The target was the YcgL domain-containing protein Sfri_1738 from Shewanella frigidimarina: MICAVYKSGRRADTYLFVKKRDVFDDVPEPLMEMFGSKTLVMIVPLSKRDHLGIADIDKVKVALVEQGYYLQIPPPQINLLEQHKQELAFKK

The starting antibody Fv, with its heavy chain (HC) and light chain (LC) each numbered sequentially, was: VH: EVQLVQSGAEVKKPGSSVKVSCKASGYTFTYSYMHWVRQAPGQGLEWIGEIDARSGKTNYNQKFKDRATLTVDKSTSTAYMELSSLRSEDTAVYYCAREGFFSDSGGQLDIWGQGTLVTVSS VL: DIQMTQSPSSVSASVGDRVTITCKASQGIEKFLAWYQQKPGKSPKLLIYAYSRRASGVPSRFSDSGSGTDFTLTISSLQPEDFATYFCQQDYDALSTFGGGTKVEIK

The two are predicted to dock like this:
């Protein structure tokens, strides 16, 4: 299985994995709006390694099969208030 | 600016070991694999192995599996390659090279160290 | 595991010539092939990586083609700075391998 990885222009250290270069049909429109511009950073065979940065390849494979994309966001910041706000936004 | 700066040249006797360092700067060290490649005088490039800078997981060329050891020190962003039981055939320039992930110029082995000459004299 | 066979081992050419270098993989690697340039006394420099993506700052006279097992690097009009040794590398699996290299020399 091959995937294409894009970097978000709007969100720092945020990456979108899709099954085919330049195909975003399975990605929800609100996510594409949040993501902003997208820059192709790599095309990679998923069998090559267990991880790409902090992304677990097994989780990426599952997401690509089940929903057609995988979104990698940066780890939580040490600012507890900012982290709490982000968590509330995702729950709503 | 992304840089890989390697330790200086070494002269070694047969049967000894060498440990070459590769200090990374200008990028997130743990978001990469570090590769080691050598080149004997007048010869081509020979892949030794790679190490995941985050997990420490390694893959080795089978030729070197029993003699090469790749490690990282995340606190100093430094990768190391140790080669034991040296022979004259190990005389080569040893390179570290980054396989970058999530960068605008990302690609296979996009940044290389300057090389470290290891001479094994008999 | 995946062997890369590169040919020719050397080529003599003049400025302005079209130069082609071939690389064959022992098994299919799709388009996961990279090309490097190395000048004497210098580290290798990435030219082209997977899916024919040209590295930043690399002139458009460098291109590659191929898929599966057979790949070609083309220098469309050789310049004086292009006299160097060229290597292919598969990046399909983690046990990476290089081709033997092709030295491009002035005729």
């Amino acid at each position: 299985m091959i995937c294409a990885v894009y970097k978000s222009g709007r969100r720092a250290d945020t990456y979108l994995f899709v099954k085919k270069r330049d195909v975003f049909d399975d990605v929800p429109e609100p996510l594409m709006e949040m993501f902003g511009s997208k820059t192709l950073v790599m095309i990679v065979p998923l069998s090559k390694r267990d991880h790409l940065g902090i992304a677990d390849i097994d989780k990426v494979k599952v997401a690509l099969v089940e929903q057609g994309y995988y979104l990698q966001i940066p780890p939580p910041q040490i600012n507890l208030l900012e982290q709490h706000k982000q968590e509330l936004a995702f729950k709503k | 600016e992304v840089q890989l700066v390697q330790s200086g040249a070494e002269v070694k006797k047969p049967g000894s070991s060498v440990k070459v360092s590769c200090k990374a700067s200008g990028y997130t060290f743990t978001y990469s694999y570090m590769h080691w490649v050598r080149q004997a005088p007048g010869q081509g490039l020979e892949w030794i192995g790679e190490i995941d800078a985050r997990s420490g997981k390694t893959n080795y060329n089978q030729k070197f599996k029993d003699r090469a050891t790749l490690t990282v020190d995340k606190s100093t962003s430094t990768a190391y390659m140790e080669l034991s039981s040296l022979r004259s055939e190990d005389t080569a320039v040893y390179y570290c090279a980054r396989e970058g992930f999530f960068s605008d110029s990302g690609g296979q082995l996009d940044i290389w160290g300057q090389g470290t000459l290891v001479t094994v004299s008999s | 595991d995946i062997q890369m066979t590169q040919s020719p081992s050397s080529v003599s050419a003049s400025v302005g010539d079209r130069v082609t270098i071939t690389c064959k993989a022992s098994q299919g690697i799709e388009k996961f092939l990279a090309w490097y340039q190395q000048k004497p006394g210098k580290s290798p420099k990435l030219l082209i990586y997977a899916y024919s993506r040209r590295a930043s700052g690399v002139p458009s006279r460098f291109s590659d083609s191929g898929s599966g097992t057979d790949f070609t690097l083309t220098i469309s009009s050789l310049q004086p700075e292009d006299f160097a040794t060229y290597f292919c590398q598969q990046d399909y699996d983690a046990l990476s391998t290089f081709g033997g290299g092709t030295k491009v020399e002035i005729k």

All structures and binding outcomes here were predicted by computer, not measured.

The first round combined HC F102L, HC Q108Y and LC R53L, which were predicted to help binding and were carried forward. In CDR-H3, the leucine kept the phenylalanine's contacts with target Y15, F17 and L52, lost target V5 and added a backbone hydrogen bond to target Y15. In CDR-L2, LC 53 traded hydrogen bonds to the target backbone for packing against target L40 and M42, nonpolar residues that plausibly suited leucine. HC 108 made no lasting contact either way.

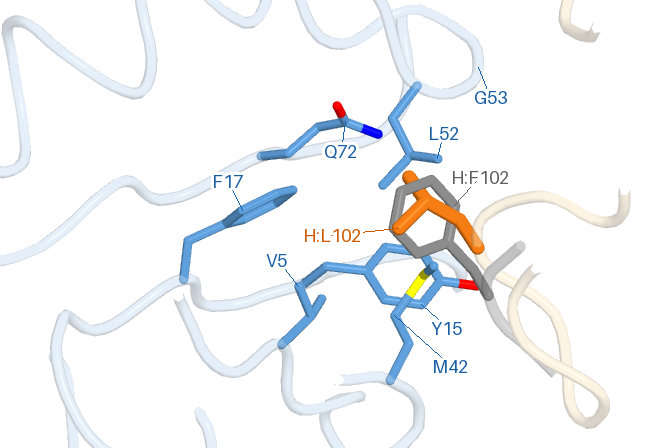
HC F102L, with the old side chain in gray, the new one in orange and target residues including Y15, F17 and L52 in blue. Each close-up shows one of several predicted models, with close polar atoms joined by dashes; the text follows the consensus of the predictions, so the two can differ.

With HC Y31D, LC E30D and LC A94I in round 2, the binder was expected to bind about as tightly as the parent. HC 31, in CDR-H1, lost its packing against target I54 but kept its backbone hydrogen bonds to target H51 and G53, which may have mattered more than the ring. LC 30 still only grazed target I2, and LC I94 just reached target K48.

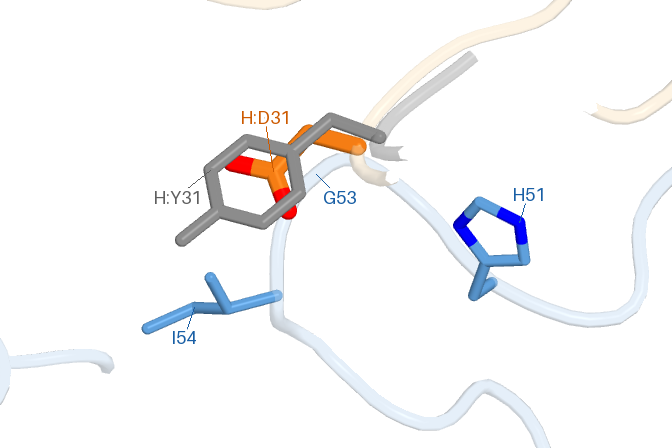
HC Y31D beside target H51, G53 and I54.

The round 3 variant, HC S32D with LC K31E, was predicted to associate about as readily as the parent. HC 32 brushed target H51 before and after, and LC 31 never settled against the target, so both new charges were probably too peripheral to matter.

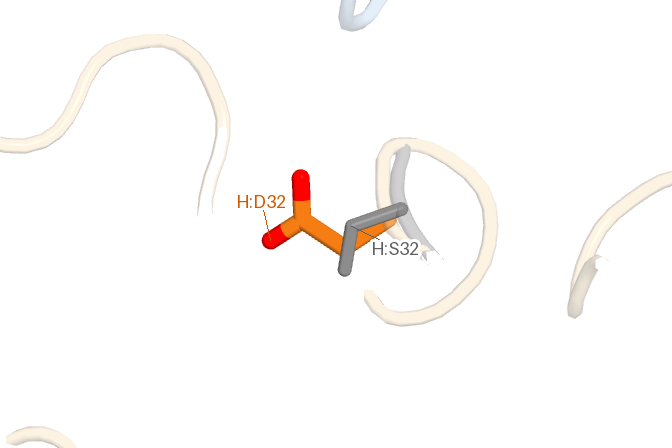
HC S32D, with the old binder laid onto the new pose.

Round 4 paired HC Y31D with the reversion LC L53R, and predicted binding fell sharply. The variant could not be placed reliably on the target, leaving its contacts unknown. Since HC Y31D had been tolerated in round 2, suspicion fell on replacing the leucine that lay against target L40 and M42.

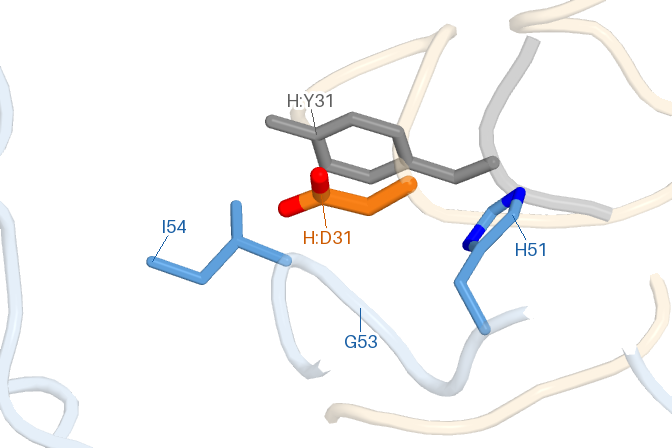
HC Y31D with target H51, G53 and I54.

With LC E30D and LC A55Q in round 5, the binder was modelled as binding more tightly, and it became the parent. The shorter LC D30 lost a marginal contact with target I2, and LC 55 had no stable contact in either form. HC D52 no longer sat near the like charge of target D50, but the substituted residues' own contacts did not explain the gain.

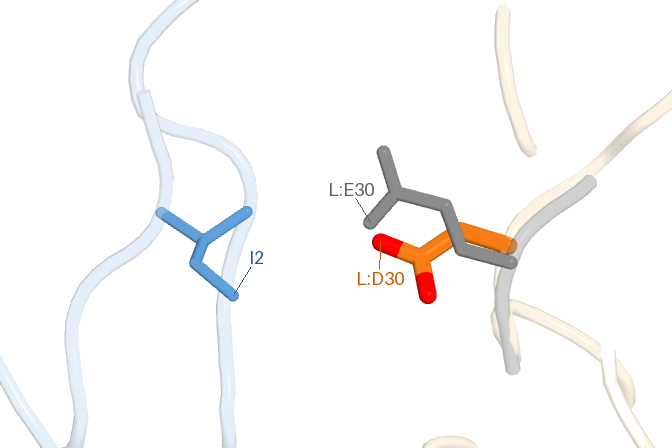
LC E30D near target I2.

The round 6 variant carried the reversions HC L102F and LC L53R and was predicted to associate far less readily. The phenylalanine kept target Y15 but exchanged target F17 and L52 for V41 and G53. The arginine lost target M42 and approached the positively charged target R21. A poorly fitting ring, charge repulsion or both could have been responsible.

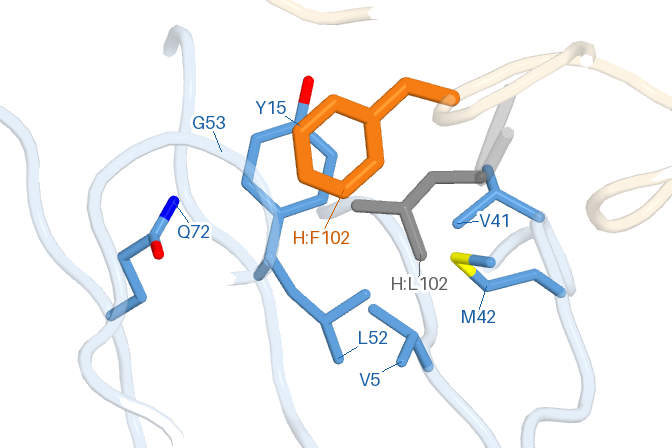
HC L102F among target residues including Y15, V41, L52 and G53.

Round 7 tried HC E50R and LC Y51I, which severely hurt computed binding. HC E50, in CDR-H2, had formed a salt bridge with target R49, whereas arginine offered only a hydrogen bond to the backbone of target K48. LC I51 lost the tyrosine's contact with target I43. Reversing a charge beside a basic loop was probably costly, though the lost packing may have contributed.

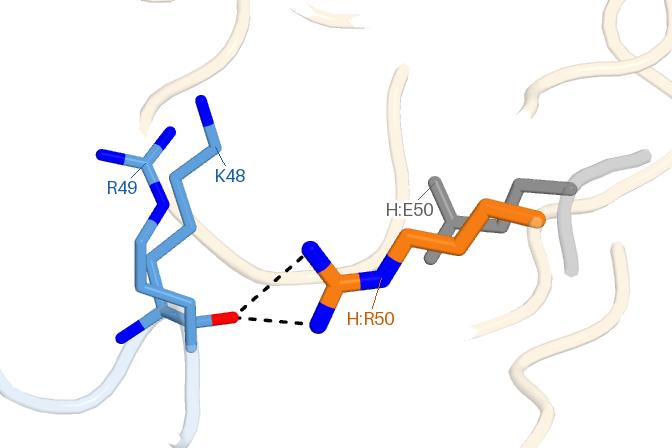
HC E50R beside target K48 and R49.

With HC S105G and LC S96Y in round 8, the binder was predicted to bind more tightly, and both substitutions were kept. In CDR-L3, the serine had made no lasting contact, but the tyrosine rested against target K48 and hydrogen-bonded to it, while LC D91 lost its backbone bond to that lysine. A ring tipped with a hydroxyl can complement both the hydrocarbon and polar parts of lysine. HC G105 lightly touched target V41 and may also have helped.

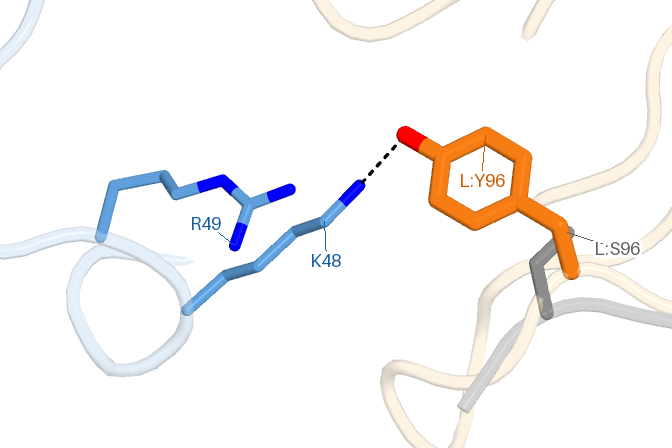
LC S96Y beside target K48 and R49.

The round 9 variant, HC S32D with HC S103T, was expected to associate less readily than the new parent. HC 32 still brushed target H51, and the faint contacts of HC 103 shifted from target V41 and M42 to Y15 and V41. Target G53 lost its backbone hydrogen bond with HC Y31 and its contact with HC F101, perhaps outweighing salt bridges gained elsewhere.

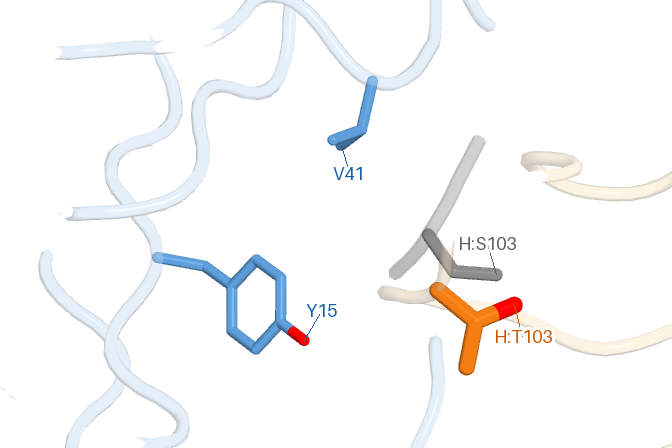
HC S103T near target Y15 and V41.

Round 10 combined HC S32D with LC D30E and LC Q55A, and was roughly neutral for predicted binding. HC 32 drifted from target H51, LC 30 stayed at the edge of target I2, and LC 55 remained unengaged. Both round 5 substitutions had been undone without evident cost, which cast doubt on their importance.

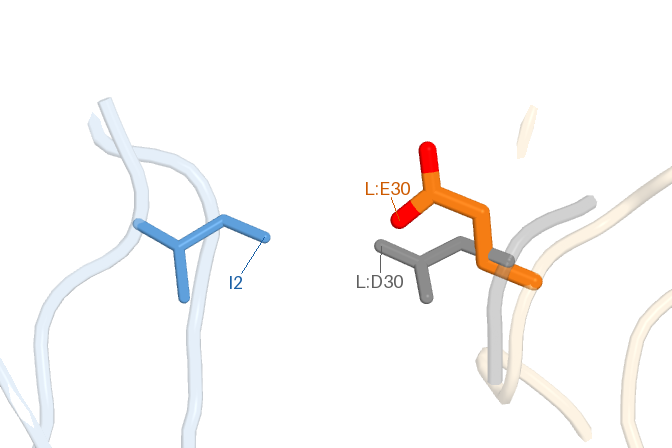
LC D30E near target I2.

With HC S103T and HC Y108A in round 11, the modelled binder held the target about as tightly as the parent. The threonine again skimmed target Y15 and V41 in place of V41 and M42. HC 108 had no stable contact as tyrosine or alanine, suggesting that its ring was dispensable here.

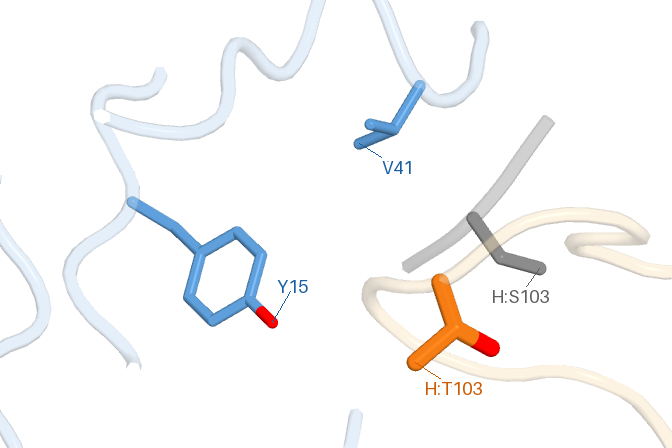
HC S103T with target Y15 and V41.

The round 12 variant, HC Y33H with LC Y51F, was computed to associate less readily. Like the tyrosines they replaced, the histidine lay against target R49 and the phenylalanine against target I43. One ring had shrunk and the other had lost its hydroxyl, but the contacts did not account for the decline.

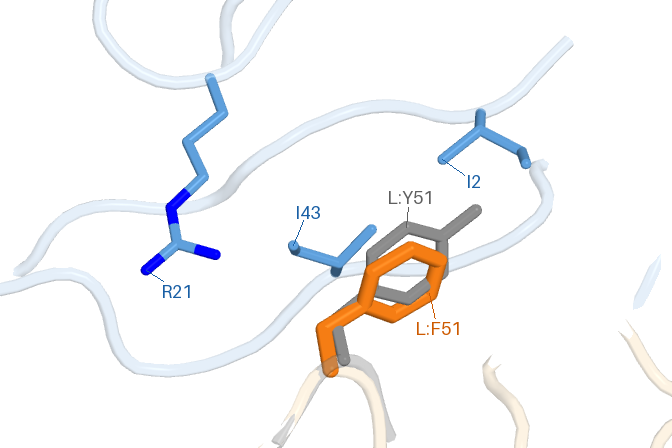
LC Y51F near target I2, R21 and I43.

Round 13 joined HC S103T to HC D104P, and predicted binding weakened. The threonine made its usual light contacts, and the proline pressed against target V41, which the aspartate had only grazed. Added contact did not explain a loss, though proline restricts the backbone and might have strained CDR-H3.

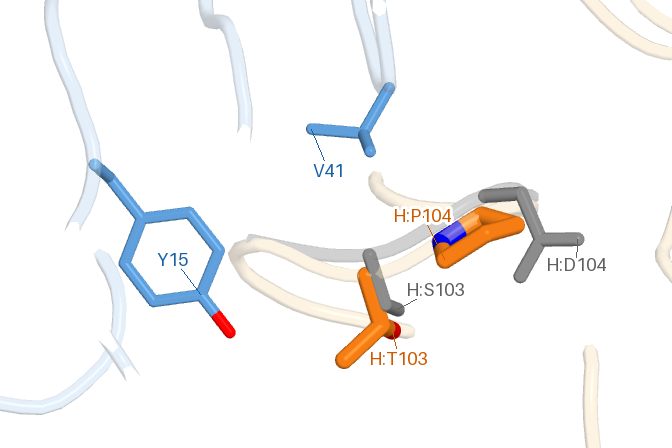
HC S103T and HC D104P near target Y15 and V41.

With HC Y33R and HC F101H in round 14, the binder was expected to bind much less tightly. Where the tyrosine had rested against target R49, arginine placed a like charge. It formed a salt bridge with target D50, but the bridge between HC E50 and target R49 disappeared. The histidine kept target G53 and added L52, while HC L102 lost target F17. As in round 7, disruption around target R49 was a likely cause.

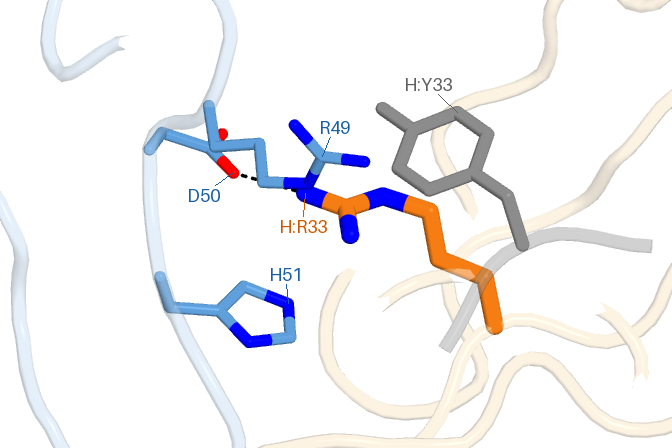
HC Y33R beside target R49, D50 and H51.

The round 15 variant, HC G105S with HC Y108A, was predicted to associate less readily. The serine lost the glycine's slight contact with target V41, HC 108 stayed unengaged, and LC Y49 and L53 lost packing against target V41 and L40, respectively. Because HC Y108A had been tolerated in round 11, the result hinted that glycine's flexibility helped seat the loop.

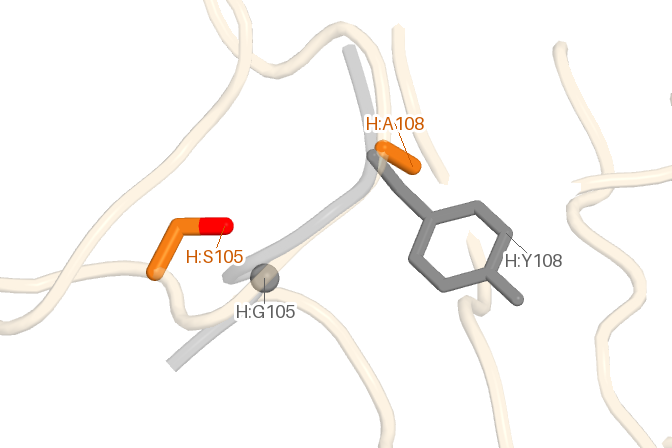
HC G105S and HC Y108A in close-up.

Round 16 tested HC Y31W and HC R54T, which were predicted to hurt binding greatly. The tryptophan kept the tyrosine's contacts with target G53 and I54 and also reached P75. The threonine scarcely met target H51, against which the long arginine had lain. That lost packing or the larger ring could have been to blame, and the pair did not separate them.

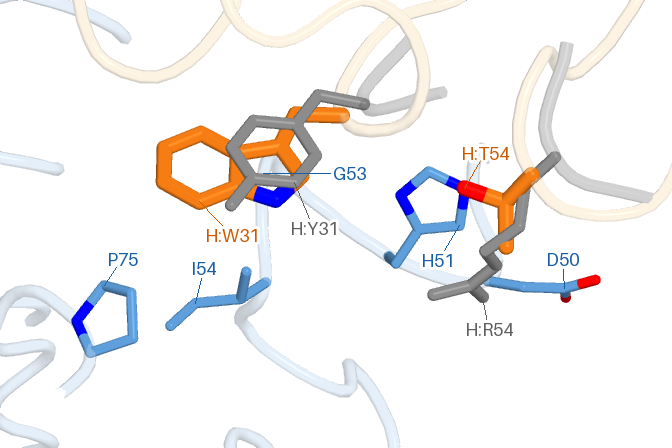
HC Y31W and HC R54T among target D50, H51, G53, I54 and P75.

The best design overall came from round 8 and carried HC F102L, S105G and Q108Y with LC E30D, R53L, A55Q and S96Y. Its predicted binding was far better than that of the starting Fv, and its interface was modelled with moderate confidence.

Its sequence was: VH: EVQLVQSGAEVKKPGSSVKVSCKASGYTFTYSYMHWVRQAPGQGLEWIGEIDARSGKTNYNQKFKDRATLTVDKSTSTAYMELSSLRSEDTAVYYCAREGFLSDGGGYLDIWGQGTLVTVSS VL: DIQMTQSPSSVSASVGDRVTITCKASQGIDKFLAWYQQKPGKSPKLLIYAYSLRQSGVPSRFSDSGSGTDFTLTISSLQPEDFATYFCQQDYDALYTFGGGTKVEIK

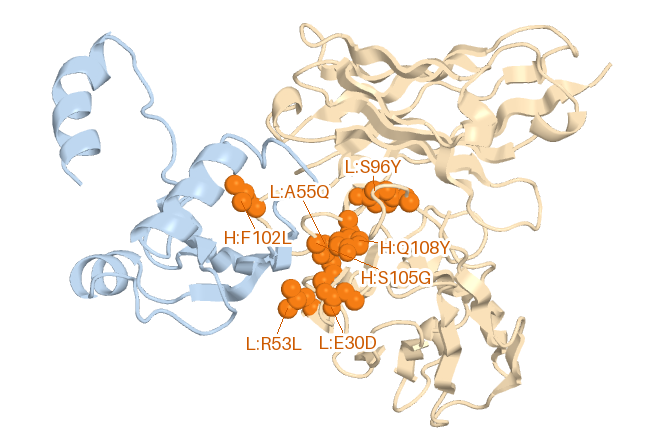
The final complex, with the target in pale blue, the binder in pale orange and side chains that differ from the start as orange spheres.

Because substitutions always came in groups, the preferences at single positions remained inferences. At the target's basic loop, the predictions favored acids and tyrosines: HC E50, E99 and Y33 around target R49, and LC D91 and Y96 at target K48. Along the strands they favored nonpolar packing, with leucine at HC 102 against target Y15 and F17, leucine at LC 53 against target L40 and M42, and LC Y49 and Y51 against target V41 and I43. They also favored keeping HC Y31 at target G53, HC R54 at target H51 and glycine at HC 105. The changes to avoid, by these predictions, were arginine at HC 33, HC 50 or LC 53, where it lay near the target's own positive charges, and, less certainly, phenylalanine at HC 102 or proline at HC 104.